Mutations in a minibinder designed against bacterial adenylosuccinate synthetase

The target was bacterial adenylosuccinate synthetase, represented by this sequence: MWFYAVVARYSAMIGGIDRWALMKMDVLDGFETIKVCVAYECDGERIDSVPASISKFARCKPVYEEFKGWNCSTREATSFEELPVQAQKYVRWIEELTRVPVSILSVGPNRTHTIVLDV

The starting minibinder had this sequence: MKYRERKYKNIVVDMIEDGDEITGVIFRKESPDGKKFEVLVNVVDPTDKELEEMVDKARFLFEILLNRQ

Backbone model:
């Protein structure tokens, strides 16, 4: 399963985004490893941004870092602290990669599966 | 890799594509005071029904974000 941190950071930079909400976090519950795109390799060069050229971006290949998954259900968590520790670390890592705080997590289809963070 | 932008009930939806697959969806909304919020969704090739459900959930999450201002 992929998350494109480079694209999310680019979107936040261009749009001036103040806060994220992460939806469908429970989709990650079953993965041994989670892959996050942290850079692109374009024409033999590693870059950590989205290139402005559409044709260059089309030639880019994602560079992934792997993150160890938690292999347990997050749907029962009602607060950030009730999440598996590895899931907590994942959220903080996304904040670090994107430089935007996460204010809300969704861990299931119902409105009750919503975790609000104190940011 | 491409973005594909749509509007859906006053929410801007960006679809992130890798080849023929949609590999991510971002919903965007601006508050009346100019603050900008995004909802990030991990998804692969959502159906139109799945997109509608995600949009409805994103509207709910945006209400929470706006009310915590």

All structures and changes in binding described here were predicted by computation, not measured.

The first trial made Phe60→Tyr in the binder's helix, where the phenylalanine packed against target Arg111. Predicted binding was unchanged, and the starting design remained the baseline. Tyrosine kept the same contact, so its hydroxyl apparently added little.

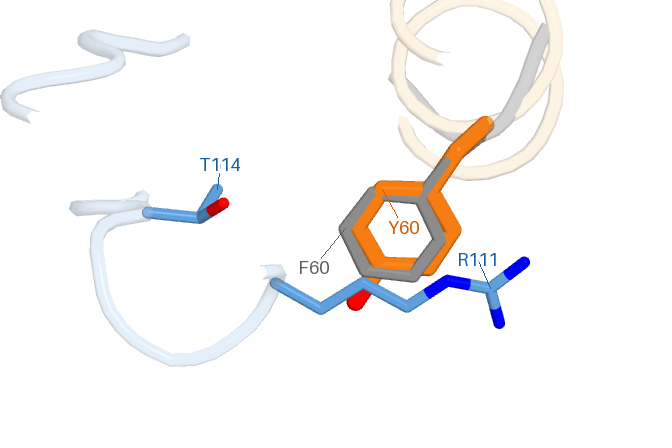
Phe60→Tyr near target Arg111 and Thr114, with the old side chain in gray, the new one in orange and target residues in blue. These views use one predicted model apiece and draw its polar contacts as dashes; the text counts only contacts that most of the models share.

Trial 2 combined Val41→Trp/Lys57→Glu/Phe60→Leu. Val41, on the binder's fourth strand, lay against target Met23 and Lys24. Helical Lys57 touched target Met23 and hydrogen-bonded to Ser106 and the Gly108 backbone, while Phe60 met target Arg111. The modelled interface deteriorated severely, leaving no reliable bound structure. Crowding by tryptophan was one possible cause, but the mutations could not be separated.

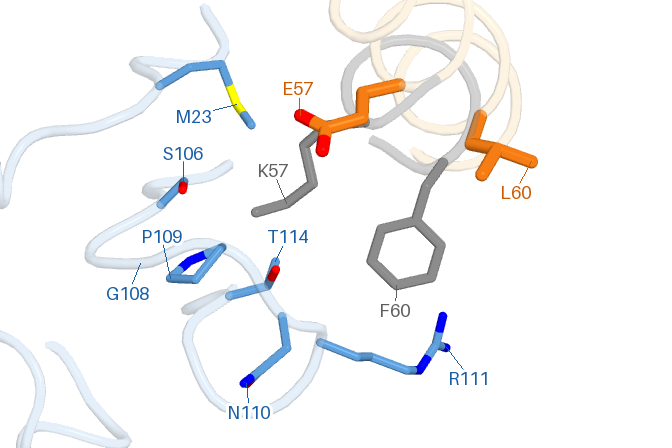
Lys57→Glu/Phe60→Leu with target Met23, Ser106, Gly108 and Arg111.

Lys35→His, in trial 3, replaced a fourth-strand residue that only grazed target Asp18. The variant performed like the baseline in silico and was not kept. Histidine hydrogen-bonded to that aspartate, but the binder's own Asp18 lost its bond to target Tyr4, perhaps offsetting the gain.

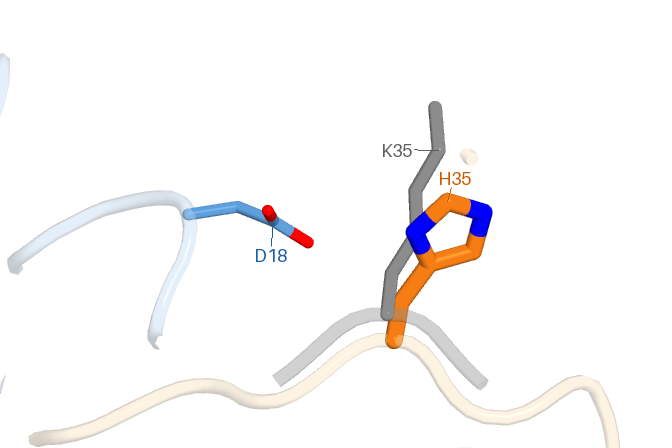
Lys35→His beside target Asp18.

Trial 4 made Lys36→Tyr on the same strand. The lysine packed on target Gly15 and Ile17, hydrogen-bonded to the Gly15 backbone and paired its main chain with target Asp18. The modelled interaction got stronger, and this became the baseline. Tyrosine retained only the packing on Gly15, while binder Met1, Tyr3 and Thr23 gained contacts with target Pro62, Phe57 and Tyr4, respectively. A flat ring may have suited the exposed glycine backbone, or the benefit may have come from the wider resettling.

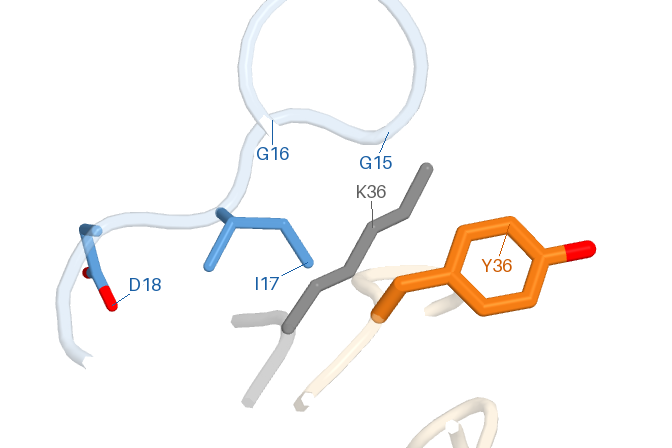
Lys36→Tyr beside the target segment from Gly15 to Asp18.

In trial 5, Met1→Phe/Ile26→Ser/Phe60→Ala altered three hydrophobic residues. Terminal Met1 lay among target Tyr4, Tyr40, Phe57 and Pro62, third-strand Ile26 covered target Val7 and Ala8, and Phe60 met target Arg111 and Thr114. Predicted binding was sharply reduced, and the complex could not be modelled with confidence. Serine and alanine plausibly removed too much nonpolar surface, although no single mutation could be blamed.

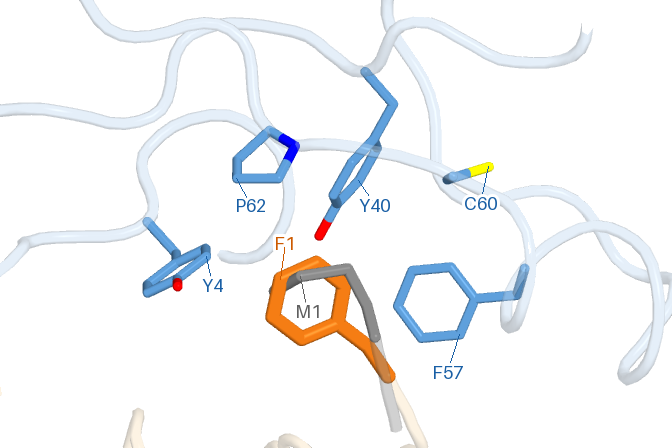
Met1→Phe with target Tyr4, Tyr40, Phe57 and Pro62.

Ile16→Thr/Lys57→Phe/Phe60→Leu followed in trial 6. Ile16, on the second strand, contacted target Tyr4, Val7 and Phe57. Lys57 touched target Met23 and bonded to Ser106, Gly108 and Asn110, and Phe60 rested on target Arg111 and Thr114. The combination underperformed by a wide margin in silico. No dependable binding mode emerged, possibly because it both reduced hydrophobic packing and removed the hydrogen bonding at position 57.

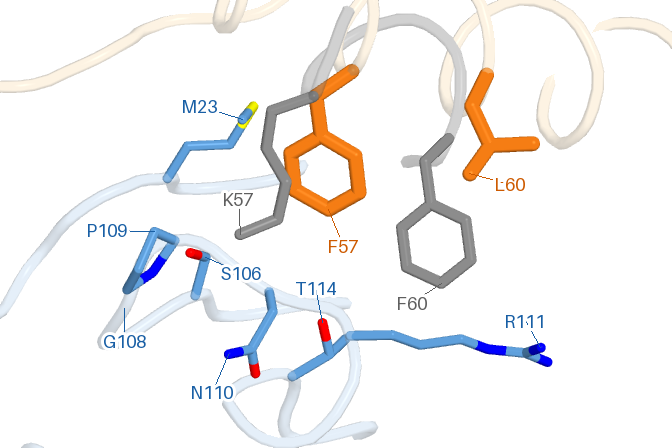
Lys57→Phe/Phe60→Leu near target Met23, Ser106, Asn110 and Arg111.

Trial 7 introduced Val39→Asn, where the fourth strand packed on target Ala21 and Met23. This was expected to reduce affinity greatly. Asparagine reached the same residues, but binder Asn42 lost its hydrogen bonds to the target Met23 backbone. A polar amide probably fitted this nonpolar patch poorly and supported the strand less well than branched valine.

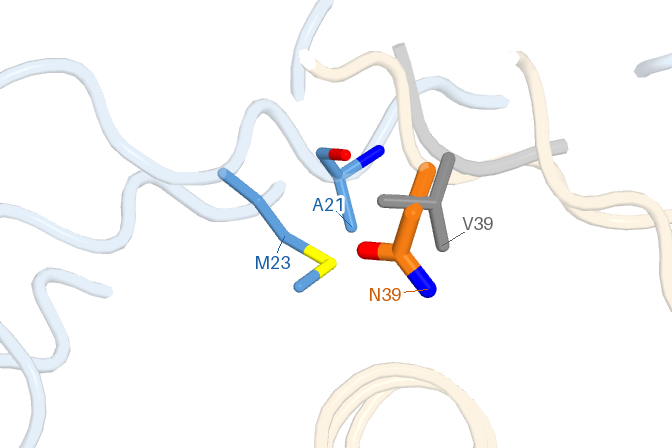
Val39→Asn against target Ala21 and Met23.

Val41→Phe, in trial 8, enlarged the side chain facing target Met23 and Lys24. The modelled interaction got much weaker, and the binder had no well-defined placement. Together with the earlier tryptophan variant, this suggested there was too little room for an aromatic ring.

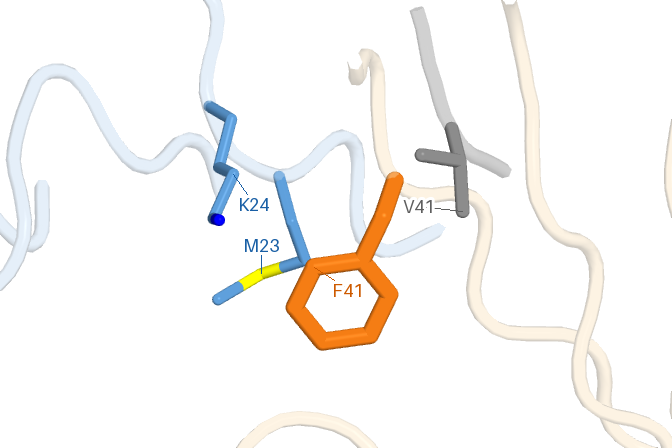
Val41→Phe next to target Met23 and Lys24.

Trial 9 made Leu61→Ala, shortening a helix residue that packed on target Ala21 and Met23. Predicted binding fell steeply, and no credible complex was obtained. Alanine probably left a cavity where the binder's helix and fourth strand together covered the target strand.

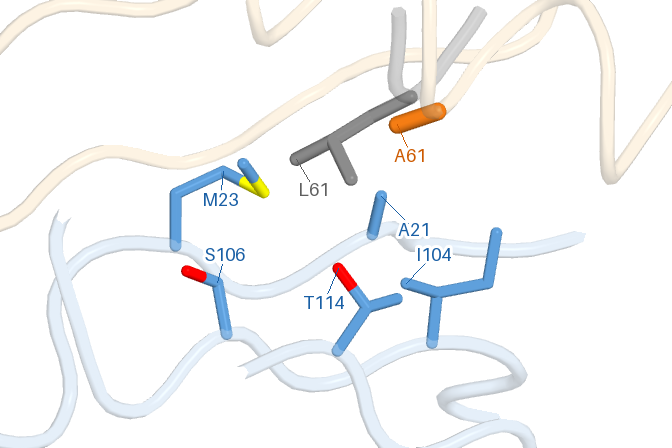
Leu61→Ala with target Ala21, Met23 and Ile104.

In trial 10, Leu40→Gln changed a fourth-strand residue that contacted target Phe3, Ala8 and Trp20 and formed main-chain hydrogen bonds with Ala21 and Met23. The variant underperformed in silico. Glutamine preserved the strand pairing and the Phe3 contact and bonded to the target Tyr4 backbone, but no longer packed on Ala8 or Trp20. The new bond apparently did not repay the lost hydrophobic burial.

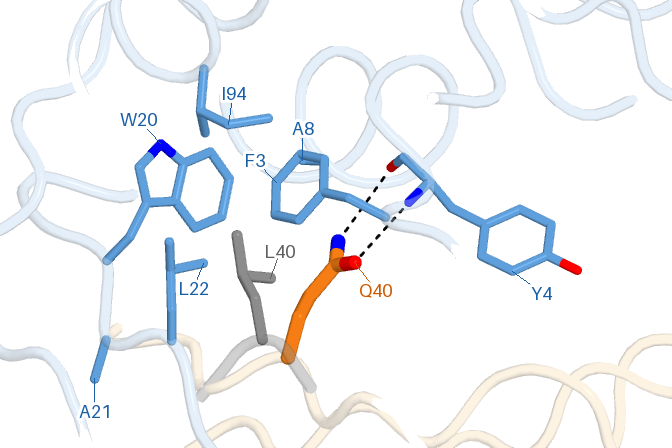
Leu40→Gln among target Phe3, Tyr4, Ala8 and Trp20.

Trial 11 combined Glu21→Phe/Thr23→Glu/Asn42→Trp. On the third strand, Glu21 had no persistent target contact and Thr23 hydrogen-bonded to target Tyr4. Loop residue Asn42 bonded to the target Met23 backbone and Tyr90 and packed on Lys24 and Leu28. The modelled interface deteriorated markedly. Phe21 made no lasting contact and Glu23 kept the Tyr4 bond, whereas Trp42 lay instead against target Met1 through Tyr4. Loss of the asparagine's bonds was a likely, though unisolated, cause.

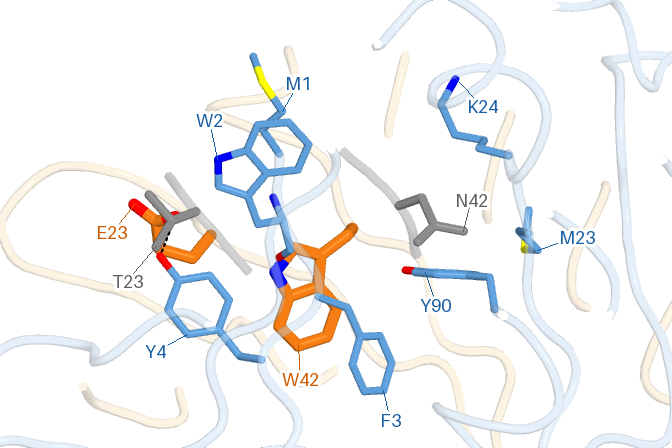
Thr23→Glu/Asn42→Trp with target Met1 through Tyr4, Met23 and Tyr90.

Asn42→Glu, in trial 12, changed that same partner of target Met23 and Tyr90 alone. Predicted binding was greatly reduced, with no trustworthy bound arrangement. Like tryptophan, glutamate is larger than asparagine, and it has no side-chain donor, so the site seemed to favor a compact amide.

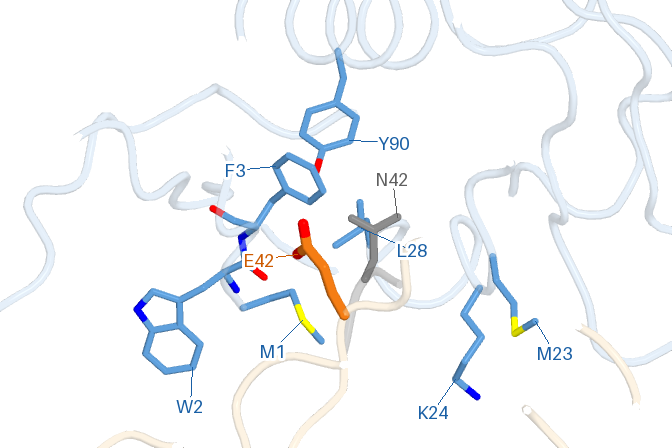
Asn42→Glu near target Met23, Lys24, Leu28 and Tyr90.

Trial 13 made Lys2→Leu on the first strand, which at this position only brushed target Phe57. The modelled interaction got far weaker. Leucine was equally peripheral, although binder Met1, Tyr3 and Thr23 lost the contacts gained with Tyr36. The local contacts did not explain so large an effect.

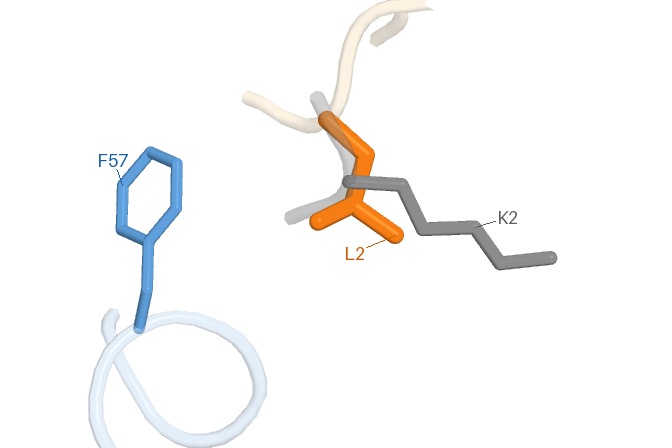
Lys2→Leu near target Phe57.

In trial 14, Val44→Phe replaced a loop residue lying on target Met1 and Trp2. Predicted binding stayed about level, and the baseline stood. Phenylalanine touched only Trp2, and contacts with target Tyr4 were redistributed, suggesting that extra bulk here brought no net benefit.

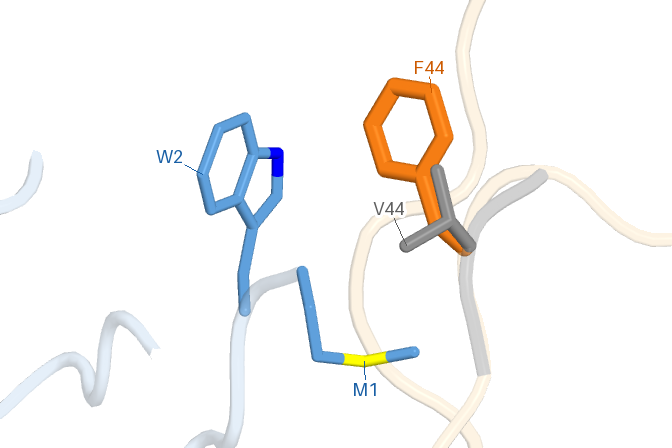
Val44→Phe beside target Met1 and Trp2.

Glu38→Gly, in trial 15, removed a fourth-strand side chain that hydrogen-bonded to target Ser11 and packed on Ile17 and Trp20. The modelled interface improved, and the mutation joined Tyr36 in the baseline. Gly38 formed main-chain hydrogen bonds with target Arg19 and Ala21, binder Asp14 took over the bond to Ser11, and binder Ile26 reached target Trp20. Removing the glutamate probably let the strands pair more closely and avoided burying a charge.

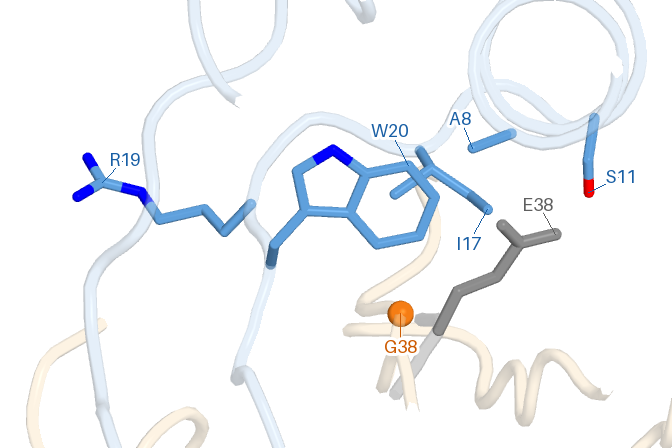
Glu38→Gly with target Ser11, Ile17, Arg19 and Trp20.

Trial 16 tested Arg28→Ile/Ala58→Gly/Gln69→Asn. Third-strand Arg28 packed on target Ile17, while helical Ala58 and terminal Gln69 had marginal contact with target Met23 and Arg19, respectively. The set was expected to reduce affinity substantially. Ile28 and Gly58 kept similar contacts, Asn69 had no steady contact, and binder Tyr36 lost a main-chain bond to target Gly16. Glycine may have destabilized the helix, but the cause remained unresolved.

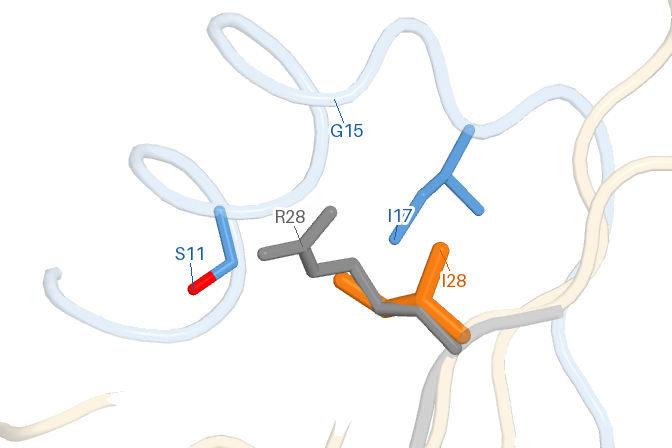
Arg28→Ile near target Ser11, Gly15 and Ile17.

In trial 17, Ile26→Phe altered the third-strand residue packed on target Val7, Ala8 and Trp20. Predicted binding was reduced. The ring kept Val7 and Ala8 but met Ser11 instead of Trp20, and binder Asp14 lost its bond to that serine. The larger side chain probably intruded on this polar contact.

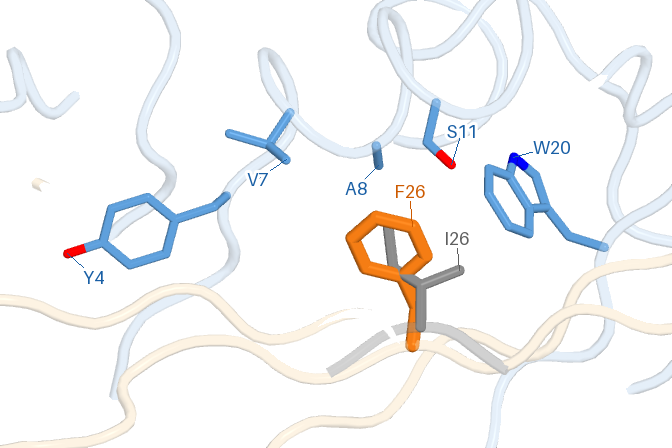
Ile26→Phe against target Val7, Ala8, Ser11 and Trp20.

Trial 18 combined Tyr3→Ile/Lys57→Glu/Arg68→Leu. First-strand Tyr3 packed on target Val7, Tyr10 and Phe57, and Lys57 touched target Met23 and bonded to Ser106 and Gly108. Arg68, late in the helix, contacted target Val116, bonded to the Leu117 backbone and formed a salt bridge with Asp118. The variant outperformed the baseline in silico and replaced it. Ile3 retained the tyrosine's partners, Glu57 kept Met23 and Ser106 and gained a salt bridge to target Lys24, and Leu68 packed on target Ile104 and Val116. Charge pairing and added hydrophobic packing may both have helped, though neither was isolated. Glu57 was thus compatible with the modelled interface, making it a less likely culprit in trial 2.

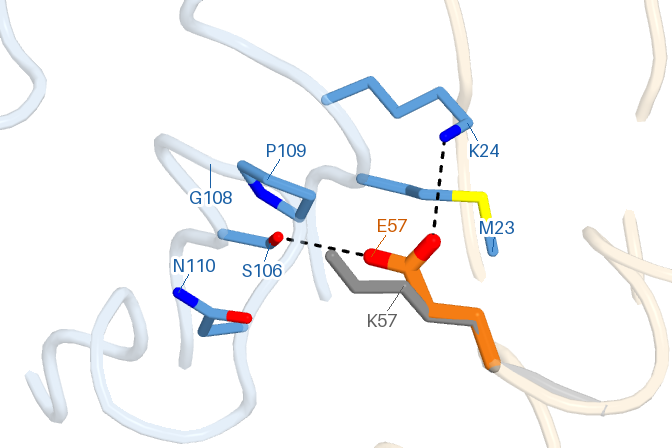
Lys57→Glu with target Met23, Lys24, Ser106 and Gly108.

Trial 19 made Ile16→Leu/Gly24→Gln/Met54→Ile. Ile16 lay on target Tyr4 and Val7, third-strand Gly24 scarcely reached target Tyr4, and helical Met54 covered target Met23 and Lys24. The modelled interaction got weaker. Leu16 added target Phe57, Gln24 packed on target Phe3 and Tyr4 and bonded to the latter's backbone, and Ile54 kept the methionine's partners. However, binder Val25, Ile26 and Val41 lost contacts with Tyr4, perhaps because glutamine displaced it, though the other mutations could have contributed.

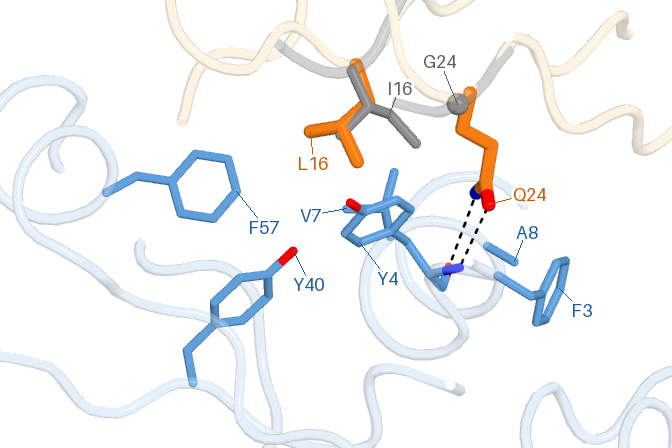
Ile16→Leu/Gly24→Gln with target Phe3, Tyr4, Val7 and Phe57.

The best design came from trial 18 and carried Tyr3→Ile/Lys36→Tyr/Glu38→Gly/Lys57→Glu/Arg68→Leu. It had a confidently modelled interface and far outperformed the starting design in silico. Its sequence was: MKIRERKYKNIVVDMIEDGDEITGVIFRKESPDGKYFGVLVNVVDPTDKELEEMVDEARFLFEILLNLQ

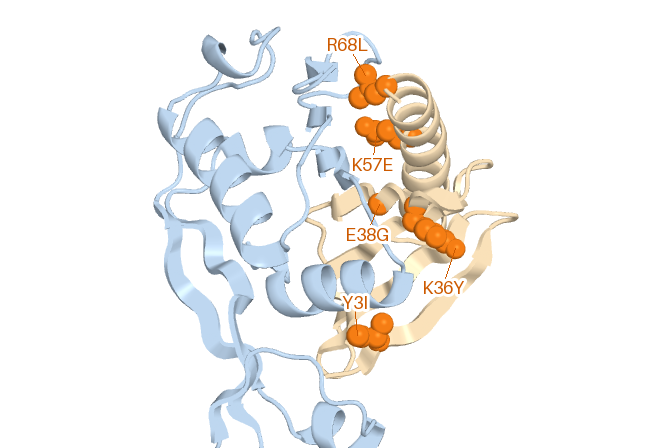
The final complex, with the target in pale blue, the binder in pale orange and side chains that differ from the start as orange spheres.

Overall, the predictions favored a binder strand paired with the target backbone from Asp18 to Met23, with tyrosine at binder position 36 and glycine at 38. Aliphatic Val39, Val41 and Leu61 suited the surface around target Met23, while Leu40 and Ile26 suited the hydrophobic patch around target Trp20. A compact asparagine was preferred at 42, and an aromatic ring at 60 was accommodated against target Arg111. As a group, Ile3 against target Val7, Tyr10 and Phe57, Glu57 opposite target Lys24, and Leu68 over target Ile104 and Val116 were also favored. The predictions argued against polar residues at binder positions 39 and 40, aromatic bulk at 26 and 41, truncating Leu61, and replacing Asn42 with a larger residue or Lys2 with leucine.